The target was the bacterial CRISPR-associated exonuclease Cas4.

Target sequence: MYSEDDLIPISALSDFTFCERRAALHFIERVWEDNVMTAEGSILHERVDDESASEVRGSVRIARSVWLRSLVLGLIGKADMVEFHKTATGGVKLEGVSGLWLPFPVEYKRGYLRHELSFAIQLCAQGICLEEMLGGNIPSGAIFYGKTRRRMDVVFDKALRTETENASRKVHELIASGITPKAEYSKKCKLCSLLNLCMPKVSSRVSNYLMRAMDSASDAKEEAQND

Starting minibinder sequence: MAEKLKREIRKLMEMVPPGSEEYEDGEILINIVNELEGTDDPEKRRKFIFQMWILSGFLMSNPAIEEQAKKIRKVIRKLR

Predicted starting complex, target first:
């Protein structure tokens, strides 16, 4: 169990799953993009006014901007939207509210999905937080893509929950280490909003050059470069 | 702080029809604030504060009262 002071943002899990160095730049080095357009840049200012299903009074209620916490995983964050679906069985009791309600986290993404596992892990972490805070079992959630107005359902099965728990542990270990992984360029770097600040091609070449100039006892160049 | 929170909730309740879901949410919120004043148990306080987050989240889904719901949340945040 983690203390309240040791909680990491849920968004760190999606950063980490995308790129370990990206998570370290944000949460160890405190380096952030200098504009509001980011790789995590789902903007929830745009309320979904779609009357297609979820706004029917009495059967589904929508809570916006729900703060979430897990002491078990050491997470804190905010769900942009949580649907509460009235149900006859399962679900949770809300104080003062009649009936049973099944929470269903919905994450909004503006663009097309580029790294589905990172979003699924983030959403699953929200589900785990809701289970810890409300009780019950939350079997699924959805990612809503604003450009296509499509929902992608995500089942919080054992494999995804295990990956989410592992990602949480690894991010805690990374932040506690205080060590920022070296830059390694790959095609996904073109999708990273930190590309210009990270400079993975320049940083990699400079690091190799400096290591070769160091004294004769060092073989670290070959080990760092081969991974 | 409790009296300020109840005052902001009542302002929201005046913006919606009596008997509406939003009005009932307001009544539940006021009852939770009263329960919170009557306890210093950290676990009960945490549960009541989270319940207020959920209910105020429902209220934020109605654009006609969204700004008042945000004011309510600002006061709730100060309770923790």
């Amino acid at each position: 169990m983690y203390s309240e002071d040791d909680l990491i943002p849920i968004s760190a899990l999606s950063d980490f799953t995308f790129c370990e160095r990206r998570a370290a730049l944000h949460f160890i080095e405190r380096v952030w993009e200098d504009n509001v357009m980011t790789a995590e840049g789902s903007i929830l200012h745009e309320r979904v006014d779609d009357e297609s299903a979820s706004e029917v009074r009495g059967s589904v209620r929508i809570a916006r901007s729900v703060w979430l916490r897990s002491l078990v995983l050491g997470l804190i964050g905010k769900a942009d939207m949580v649907e509460f679906h009235k149900t006859a069985t399962g679900g949770v009791k809300l104080e003062g509210v009649s009936g049973l309600w099944l929470p269903f986290p919905v994450e909004y993404k503006r663009g097309y999905l580029r790294h589905e596992l990172s979003f699924a892990i983030q959403l699953c972490a929200q589900g785990i937080c809701l289970e810890e805070m409300l009780g019950g079992n939350i079997p699924s959630g959805a990612i809503f893509y604003g450009k296509t107005r499509r929902r992608m359902d995500v089942v919080f099965d054992k494999a995804l929950r295990t990956e989410t728990e592992n990602a949480s542990r690894k991010v805690h270990e990374l932040i506690a280490s205080g060590i920022t992984p070296k830059a390694e360029y790959s095609k996904k770097c073109k999708l990273c909003s930190l590309l210009n600040l990270c400079m993975p091609k320049v940083s990699s070449r400079v690091s190799n050059y400096l290591m070769r100039a160091m004294d004769s006892a060092s073989d670290a160049k070959e080990e760092a470069q081969n991974d | 702080m409790a009296e300020k929170l109840k005052r902001e909730i009542r302002k929201l309740m005046e913006m919606v029809p009596p008997g509406s879901e939003e009005y009932e949410d307001g009544e539940i919120l006021i009852n939770i604030v009263n329960e919170l004043e009557g306890t210093d148990d950290p676990e009960k306080r945490r549960k009541f504060i989270f319940q207020m987050w959920i209910l105020s989240g429902f209220l934020m889904s109605n654009p006609a009262i969204e700004e008042q719901a945000k004011k309510i949340r600002k006061v709730i945040r100060k309770l923790r």

Every structure and outcome here came from computer prediction, and none was confirmed by experiment.

We began with Arg7Lys, in the binder's first helix, where the arginine had no lasting contact with Cas4. With this mutation, the predicted binding was neither tighter nor weaker. The lysine made no steady contact either, and it kept the positive charge, so the target probably had little to notice. The starting design remained our template, the best so far and the base for the next mutation.

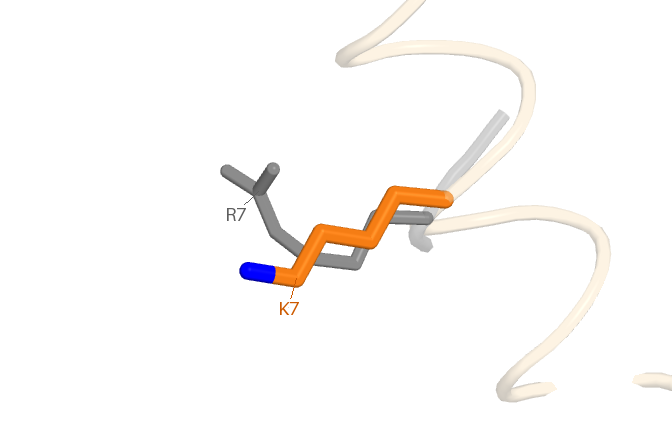
Arg7Lys, with no target residue near enough to draw; close-ups show the old side chain in gray, the new one in orange and target residues in blue. Only one of the repeated predictions is pictured each time, with dashes for its possible hydrogen bonds; some don't hold up in repeat predictions, and the text doesn't count them.

Next came Phe50Tyr, in the third helix, where the phenylalanine lay against the target's Val66, Met133 and Leu134. This was a predicted gain for binding, and the design became the template. The tyrosine kept Met133 and Leu134, leaned on the target's Trp67 and formed a hydrogen bond to its backbone, while the binder's Phe48 picked up a contact with target Glu95. The likely advantage was a ring that still covered the hydrophobic patch, now with a hydroxyl to reach a polar partner.

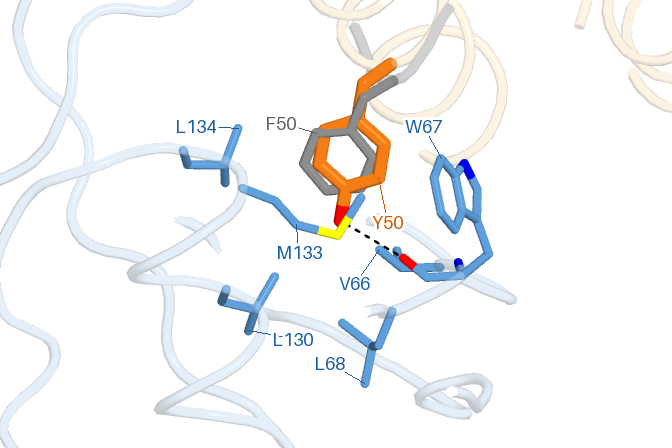
Phe50Tyr, with target Val66, Trp67, Met133 and Leu134.

Ile28Met changed a second-helix residue that rested on Gly96 and Val97 in a target loop. The prediction was a far worse binder, and we kept the template. Methionine reached the same two residues, but the binder's Phe48 lost its contact with target Glu95, and its Gln51 lost both a contact with Leu94 and a hydrogen bond to the Glu95 backbone. Perhaps the compact, branched isoleucine seated this loop in a way that a longer, flexible chain could not.

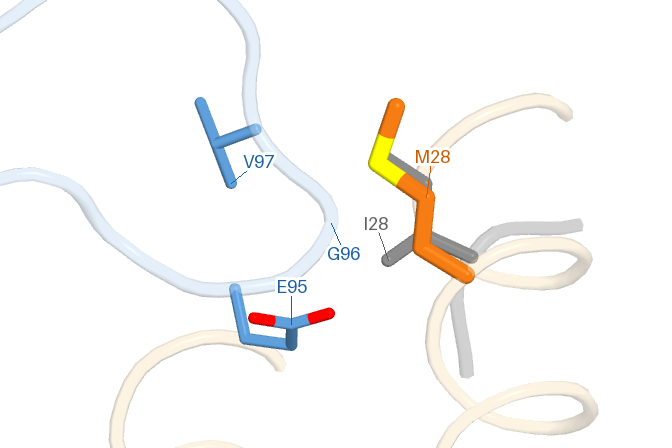
Ile28Met, with target Glu95, Gly96 and Val97.

Ser61Val replaced a third-helix serine that was hydrogen-bonded to the backbone of target Ile62. Predicted affinity showed no real departure from the template, which stayed. Valine gave up the bond and instead touched the target's Ile62 and Arg64, suggesting that the bond was dispensable or that packing made up for it.

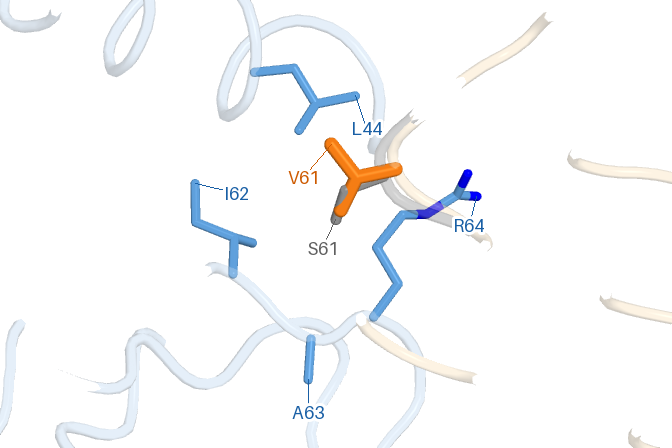
Ser61Val, with target Ile62, Ala63 and Arg64.

The next design combined Glu21Tyr and Gln51Glu. In the template, Glu21, in the second helix, only grazed the target's Gly58 and Arg61, while Gln51, in the third, touched Leu94 and Glu95 and bonded to the Glu95 backbone. The pair greatly destabilized the modelled complex and was dropped. The tyrosine lay against target Arg57 and Gly58. The new glutamate kept the backbone bond but lost Leu94 and put its negative charge beside Glu95, and the binder's Ile32 lost touch with Glu95 too. Repulsion was a plausible cause, though neither mutation was tried alone.

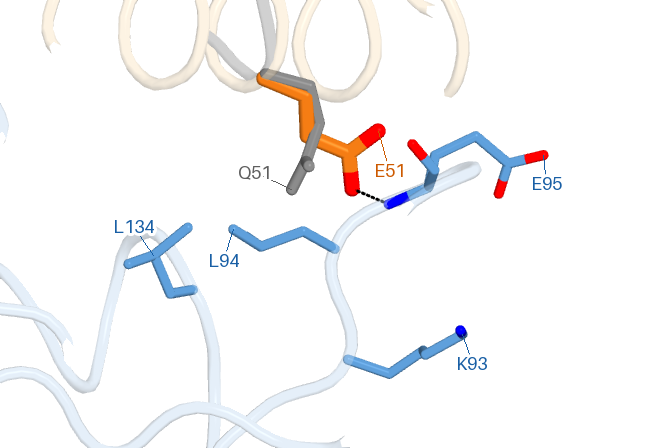
Gln51Glu, with target Lys93, Leu94, Glu95 and Leu134.

Arg46Lys and Tyr50Lys were then made together in the third helix. Arg46 sat near the like-charged target Arg69, and Tyr50 held the target's Trp67, Met133 and Leu134. Once both were introduced, the design became a much weaker binder in the prediction, and the template stood. The binder could not be placed reliably, so there were no new contacts to read. I suspected the exchange of an aromatic ring for a charge on a hydrophobic patch, but the two effects could not be separated.

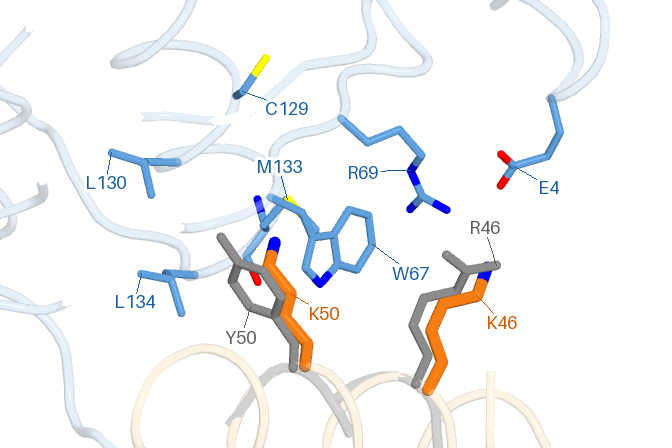
Tyr50Lys and Arg46Lys laid onto the earlier design's pose, with target Trp67, Arg69, Met133 and Leu134.

Ile28Tyr with Tyr50Trp enlarged both the residue on the target's Gly96 and Val97 and the one on its Trp67, Met133 and Leu134. This was a large predicted loss for binding, and it was not carried forward. Tryptophan kept Met133, Leu134 and the backbone bond, but no longer lay against Trp67. Tyr28 touched only Gly96, and the binder's Ile32, Phe48 and Gln51 all lost contacts with target Leu94 or Glu95. That resembled the loosening seen with methionine at 28, although the tryptophan may have contributed.

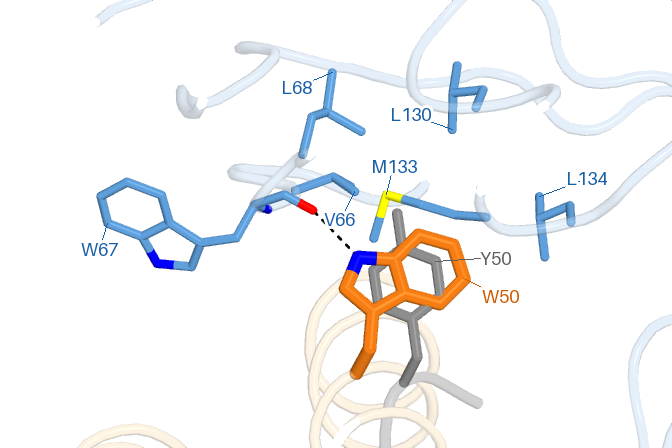
Tyr50Trp, with target Val66, Trp67, Met133 and Leu134.

Another design paired Ile28Gln with Phe48Tyr. Both original residues faced the same target loop, Ile28 at Gly96 and Val97, and Phe48, from the third helix, at Glu95. The result was computed to be a far worse binder, so the template held. Glutamine kept only Gly96, and the tyrosine hardly reached Glu95. A polar amide was probably a poor neighbor for the target's valine, but either mutation could have mattered.

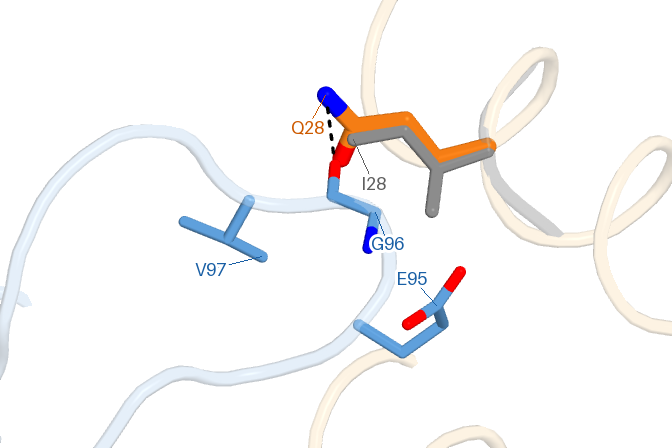
Ile28Gln, with target Glu95, Gly96 and Val97.

Ser61Ala removed the hydroxyl that bonded to the backbone of target Ile62. Expected affinity stayed level with the template, which we retained. Like valine, alanine nestled against the target's Ile62 and Arg64, so a methyl group apparently served as well as the serine.

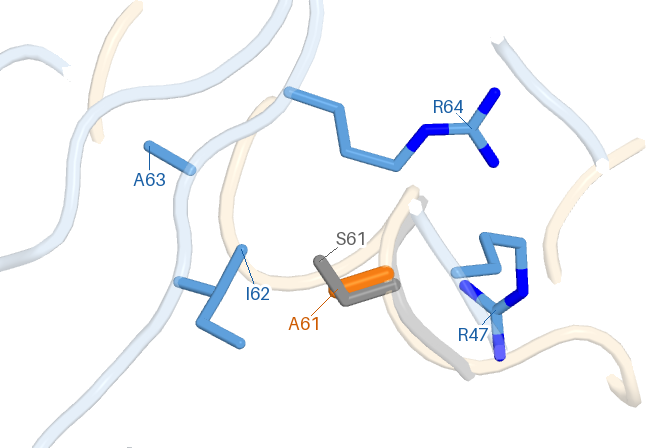
Ser61Ala, with target Ile62, Ala63 and Arg64.

Asp25Leu, in the second helix, replaced an aspartate that formed a salt bridge with target Arg61. It destabilized the predicted complex and was set aside. Leucine merely brushed the arginine, and the loss of the charge pair was the likely cost.

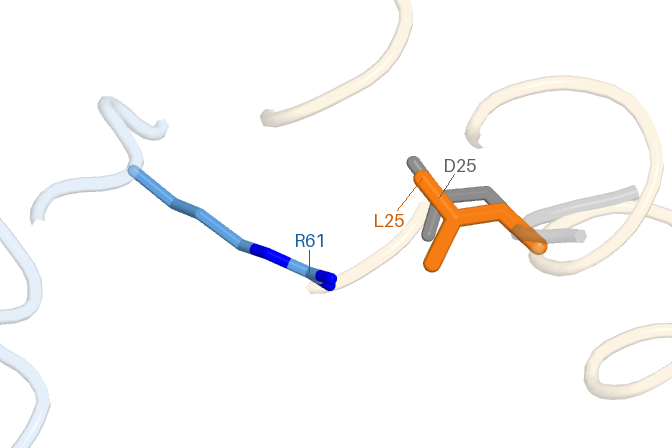
Asp25Leu, with target Arg61.

Ile54Leu altered a third-helix residue that sat against Val66 and Phe84 on the target's strands. With leucine there, the design was predicted to be a weaker binder, and we kept the isoleucine. Leucine held both contacts and added target Leu94, while the binder's Gln51 lost its own contact with Leu94. The two side chains are equal in size and similarly hydrophobic, so the position of the branch probably mattered to the fit.

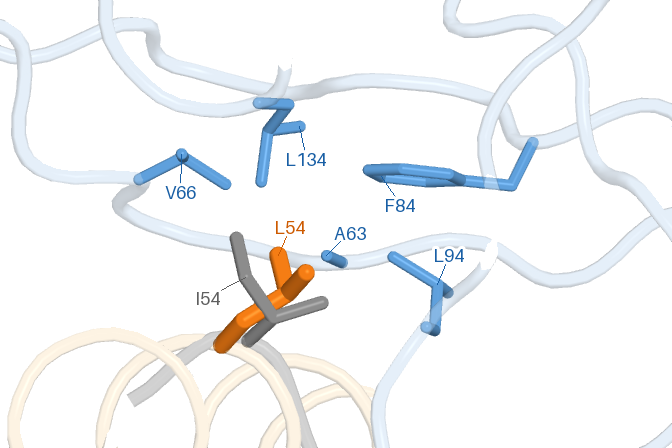
Ile54Leu, with target Val66, Phe84 and Leu94.

Ser61Gly took away the whole side chain, and with it the bond to target Ile62. The mutation was binding-neutral in the prediction, leaving the template as it was. Glycine made only a glancing contact with target Arg64. Since valine, alanine and glycine all matched serine, neither the hydrogen bond nor the replacement packing seemed to count for much.

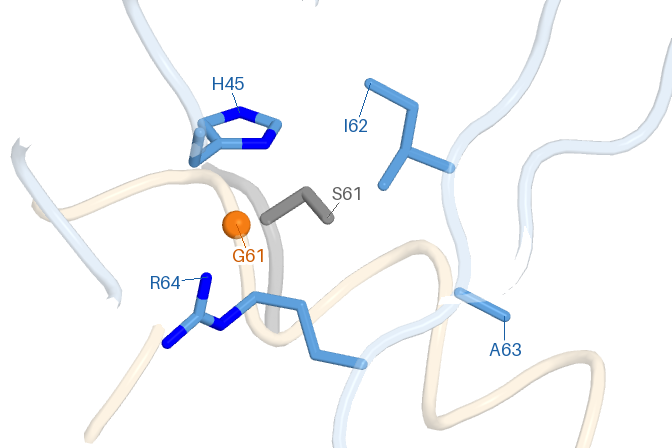
Ser61Gly, with target Ile62, Ala63 and Arg64.

Asp25Gln put a neutral amide in place of the aspartate paired with target Arg61. The prediction pointed to a far worse binder, and the template stayed. Glutamine scarcely met the arginine, which paired with the binder's Glu21 instead, and the binder's Ile28 lost target Val97. Polarity alone appeared to be no substitute for charge here, and the slip at Val97 may explain why glutamine fared worse than leucine.

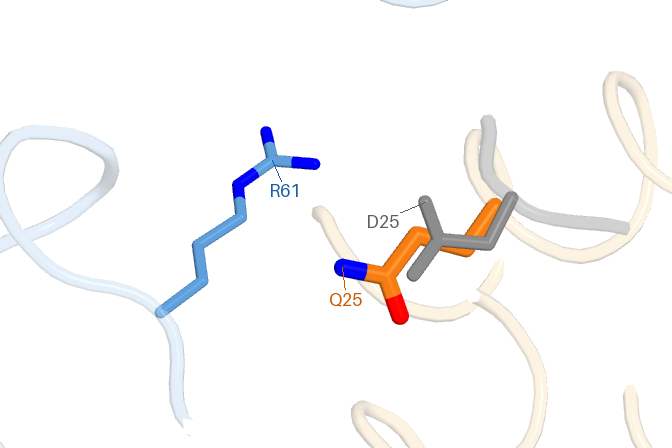
Asp25Gln, with target Arg61.

Asp25Tyr was then combined with Arg46Lys, changing the partner of target Arg61 and the residue close to target Arg69. Predicted affinity declined from the template, so neither was kept. The tyrosine formed a hydrogen bond with Arg61, and the binder's Glu21 again took up a salt bridge there, while Lys46 made no steady contact. The result fitted a preference for aspartate at 25, though the lysine's share was unknown.

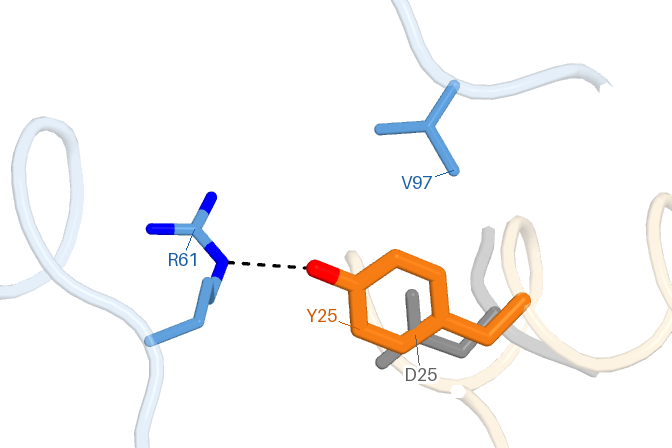
Asp25Tyr, with target Arg61 and Val97.

Tyr50Phe came with Glu66Leu. The tyrosine lay on the hydrophobic patch and bonded to the backbone of target Trp67, and Glu66, in the binder's fourth helix, formed a salt bridge with target Arg64. Together they destabilized the modelled complex, and the template was retained. Phenylalanine returned to the target's Val66, Met133 and Leu134 without the hydrogen bond, and leucine found no stable partner. Undoing the earlier gain at 50 could have explained this by itself, so the value of the salt bridge remained open.

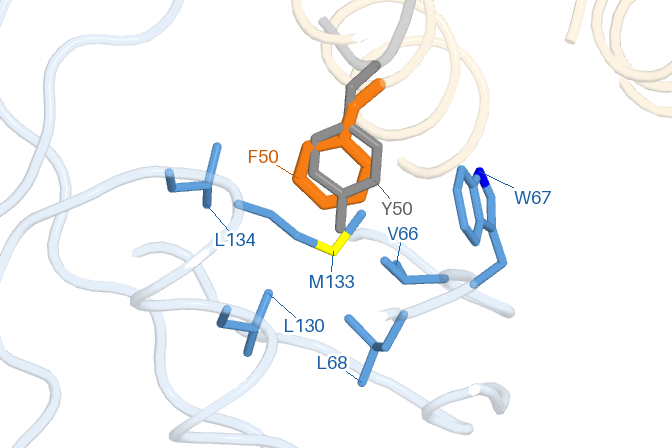
Tyr50Phe, with target Val66, Trp67, Met133 and Leu134.

Phe48Lys and Ser56Ala were both in the third helix, where Phe48 rested against target Glu95 and Ser56 had no lasting target contact. Once they were introduced, the design became a tighter binder in the prediction, and it took over as the template. Lysine formed a salt bridge with Glu95, while alanine still made no steady contact. Elsewhere, the binder's Ile54 traded target Val66 for Leu134, its Ile32 lost Glu95, its Glu35 came near that like-charged residue, and its Gly57 lost a backbone bond to target Arg64. The new charge pair was the most visible explanation, but alanine favors helices and may also have helped.

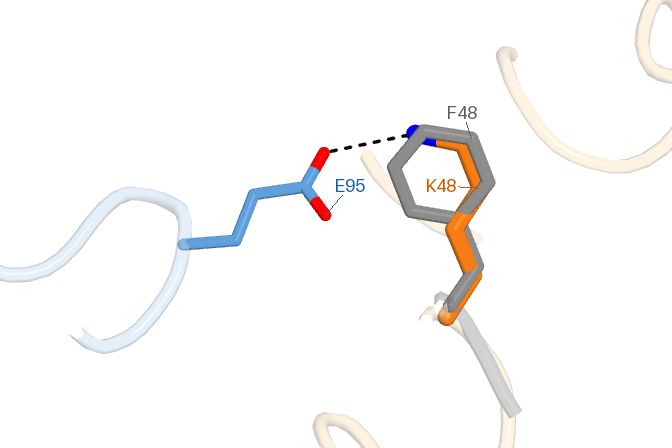
Phe48Lys, with target Glu95.

Arg77Met changed a fourth-helix arginine that lay against target Trp67. This was a predicted loss for binding, and the arginine stayed. Methionine still touched Trp67, but the binder's Arg80 no longer did, and bonds from the binder's Met60 and Glu66 to target Arg64 appeared without making up the difference. A positive charge can interact favorably with a tryptophan ring, which may be what methionine lacked.

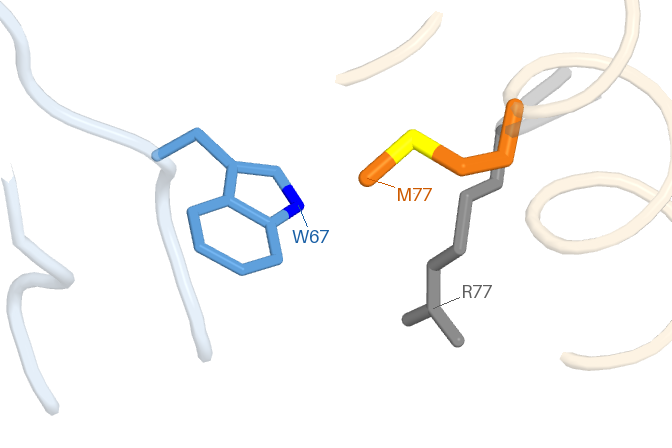
Arg77Met, with target Trp67.

The best design overall therefore carried Phe48Lys, Phe50Tyr and Ser56Ala. It was predicted to bind far better than the starting design, with a confidently modelled interface.

Final sequence: MAEKLKREIRKLMEMVPPGSEEYEDGEILINIVNELEGTDDPEKRRKKIYQMWILAGFLMSNPAIEEQAKKIRKVIRKLR

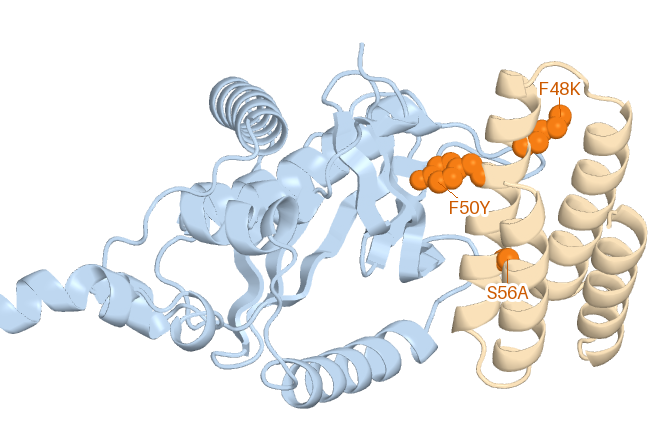
The whole final complex, with the target in pale blue, the binder in pale orange and the side chains that differ from the start as orange spheres.

So what did this target want from a binder? The predictions favored a hydrophobic center on the third helix. At binder position 50 they favored tyrosine, covering the target's Val66, Trp67, Met133 and Leu134 while bonding to the Trp67 backbone, and at 54 they preferred isoleucine to leucine. The binder's Trp53 lay on target Trp67, its Phe58 spanned the target's Arg61 to Ala63, Phe84 and Leu94, and its Arg73 bonded to the backbone of Arg64 and Ser65, although these three were never varied.

Around that center, the predictions favored isoleucine at 28 against the target's Gly96 and Val97, aspartate at 25 opposite Arg61, and arginine at 77 beside Trp67. Near target Glu95 they favored lysine at 48 and a neutral glutamine at 51, with the caution that those substitutions were seen only in paired mutations. Position 61 tolerated every small residue tried, and position 7 accepted lysine.

The changes to avoid, by these predictions, were longer side chains at 28 and loss of the charge at 25 or 77. Less certainly, they also included lysine or tryptophan at 50 and a negative charge at 51, facing the target's Glu95.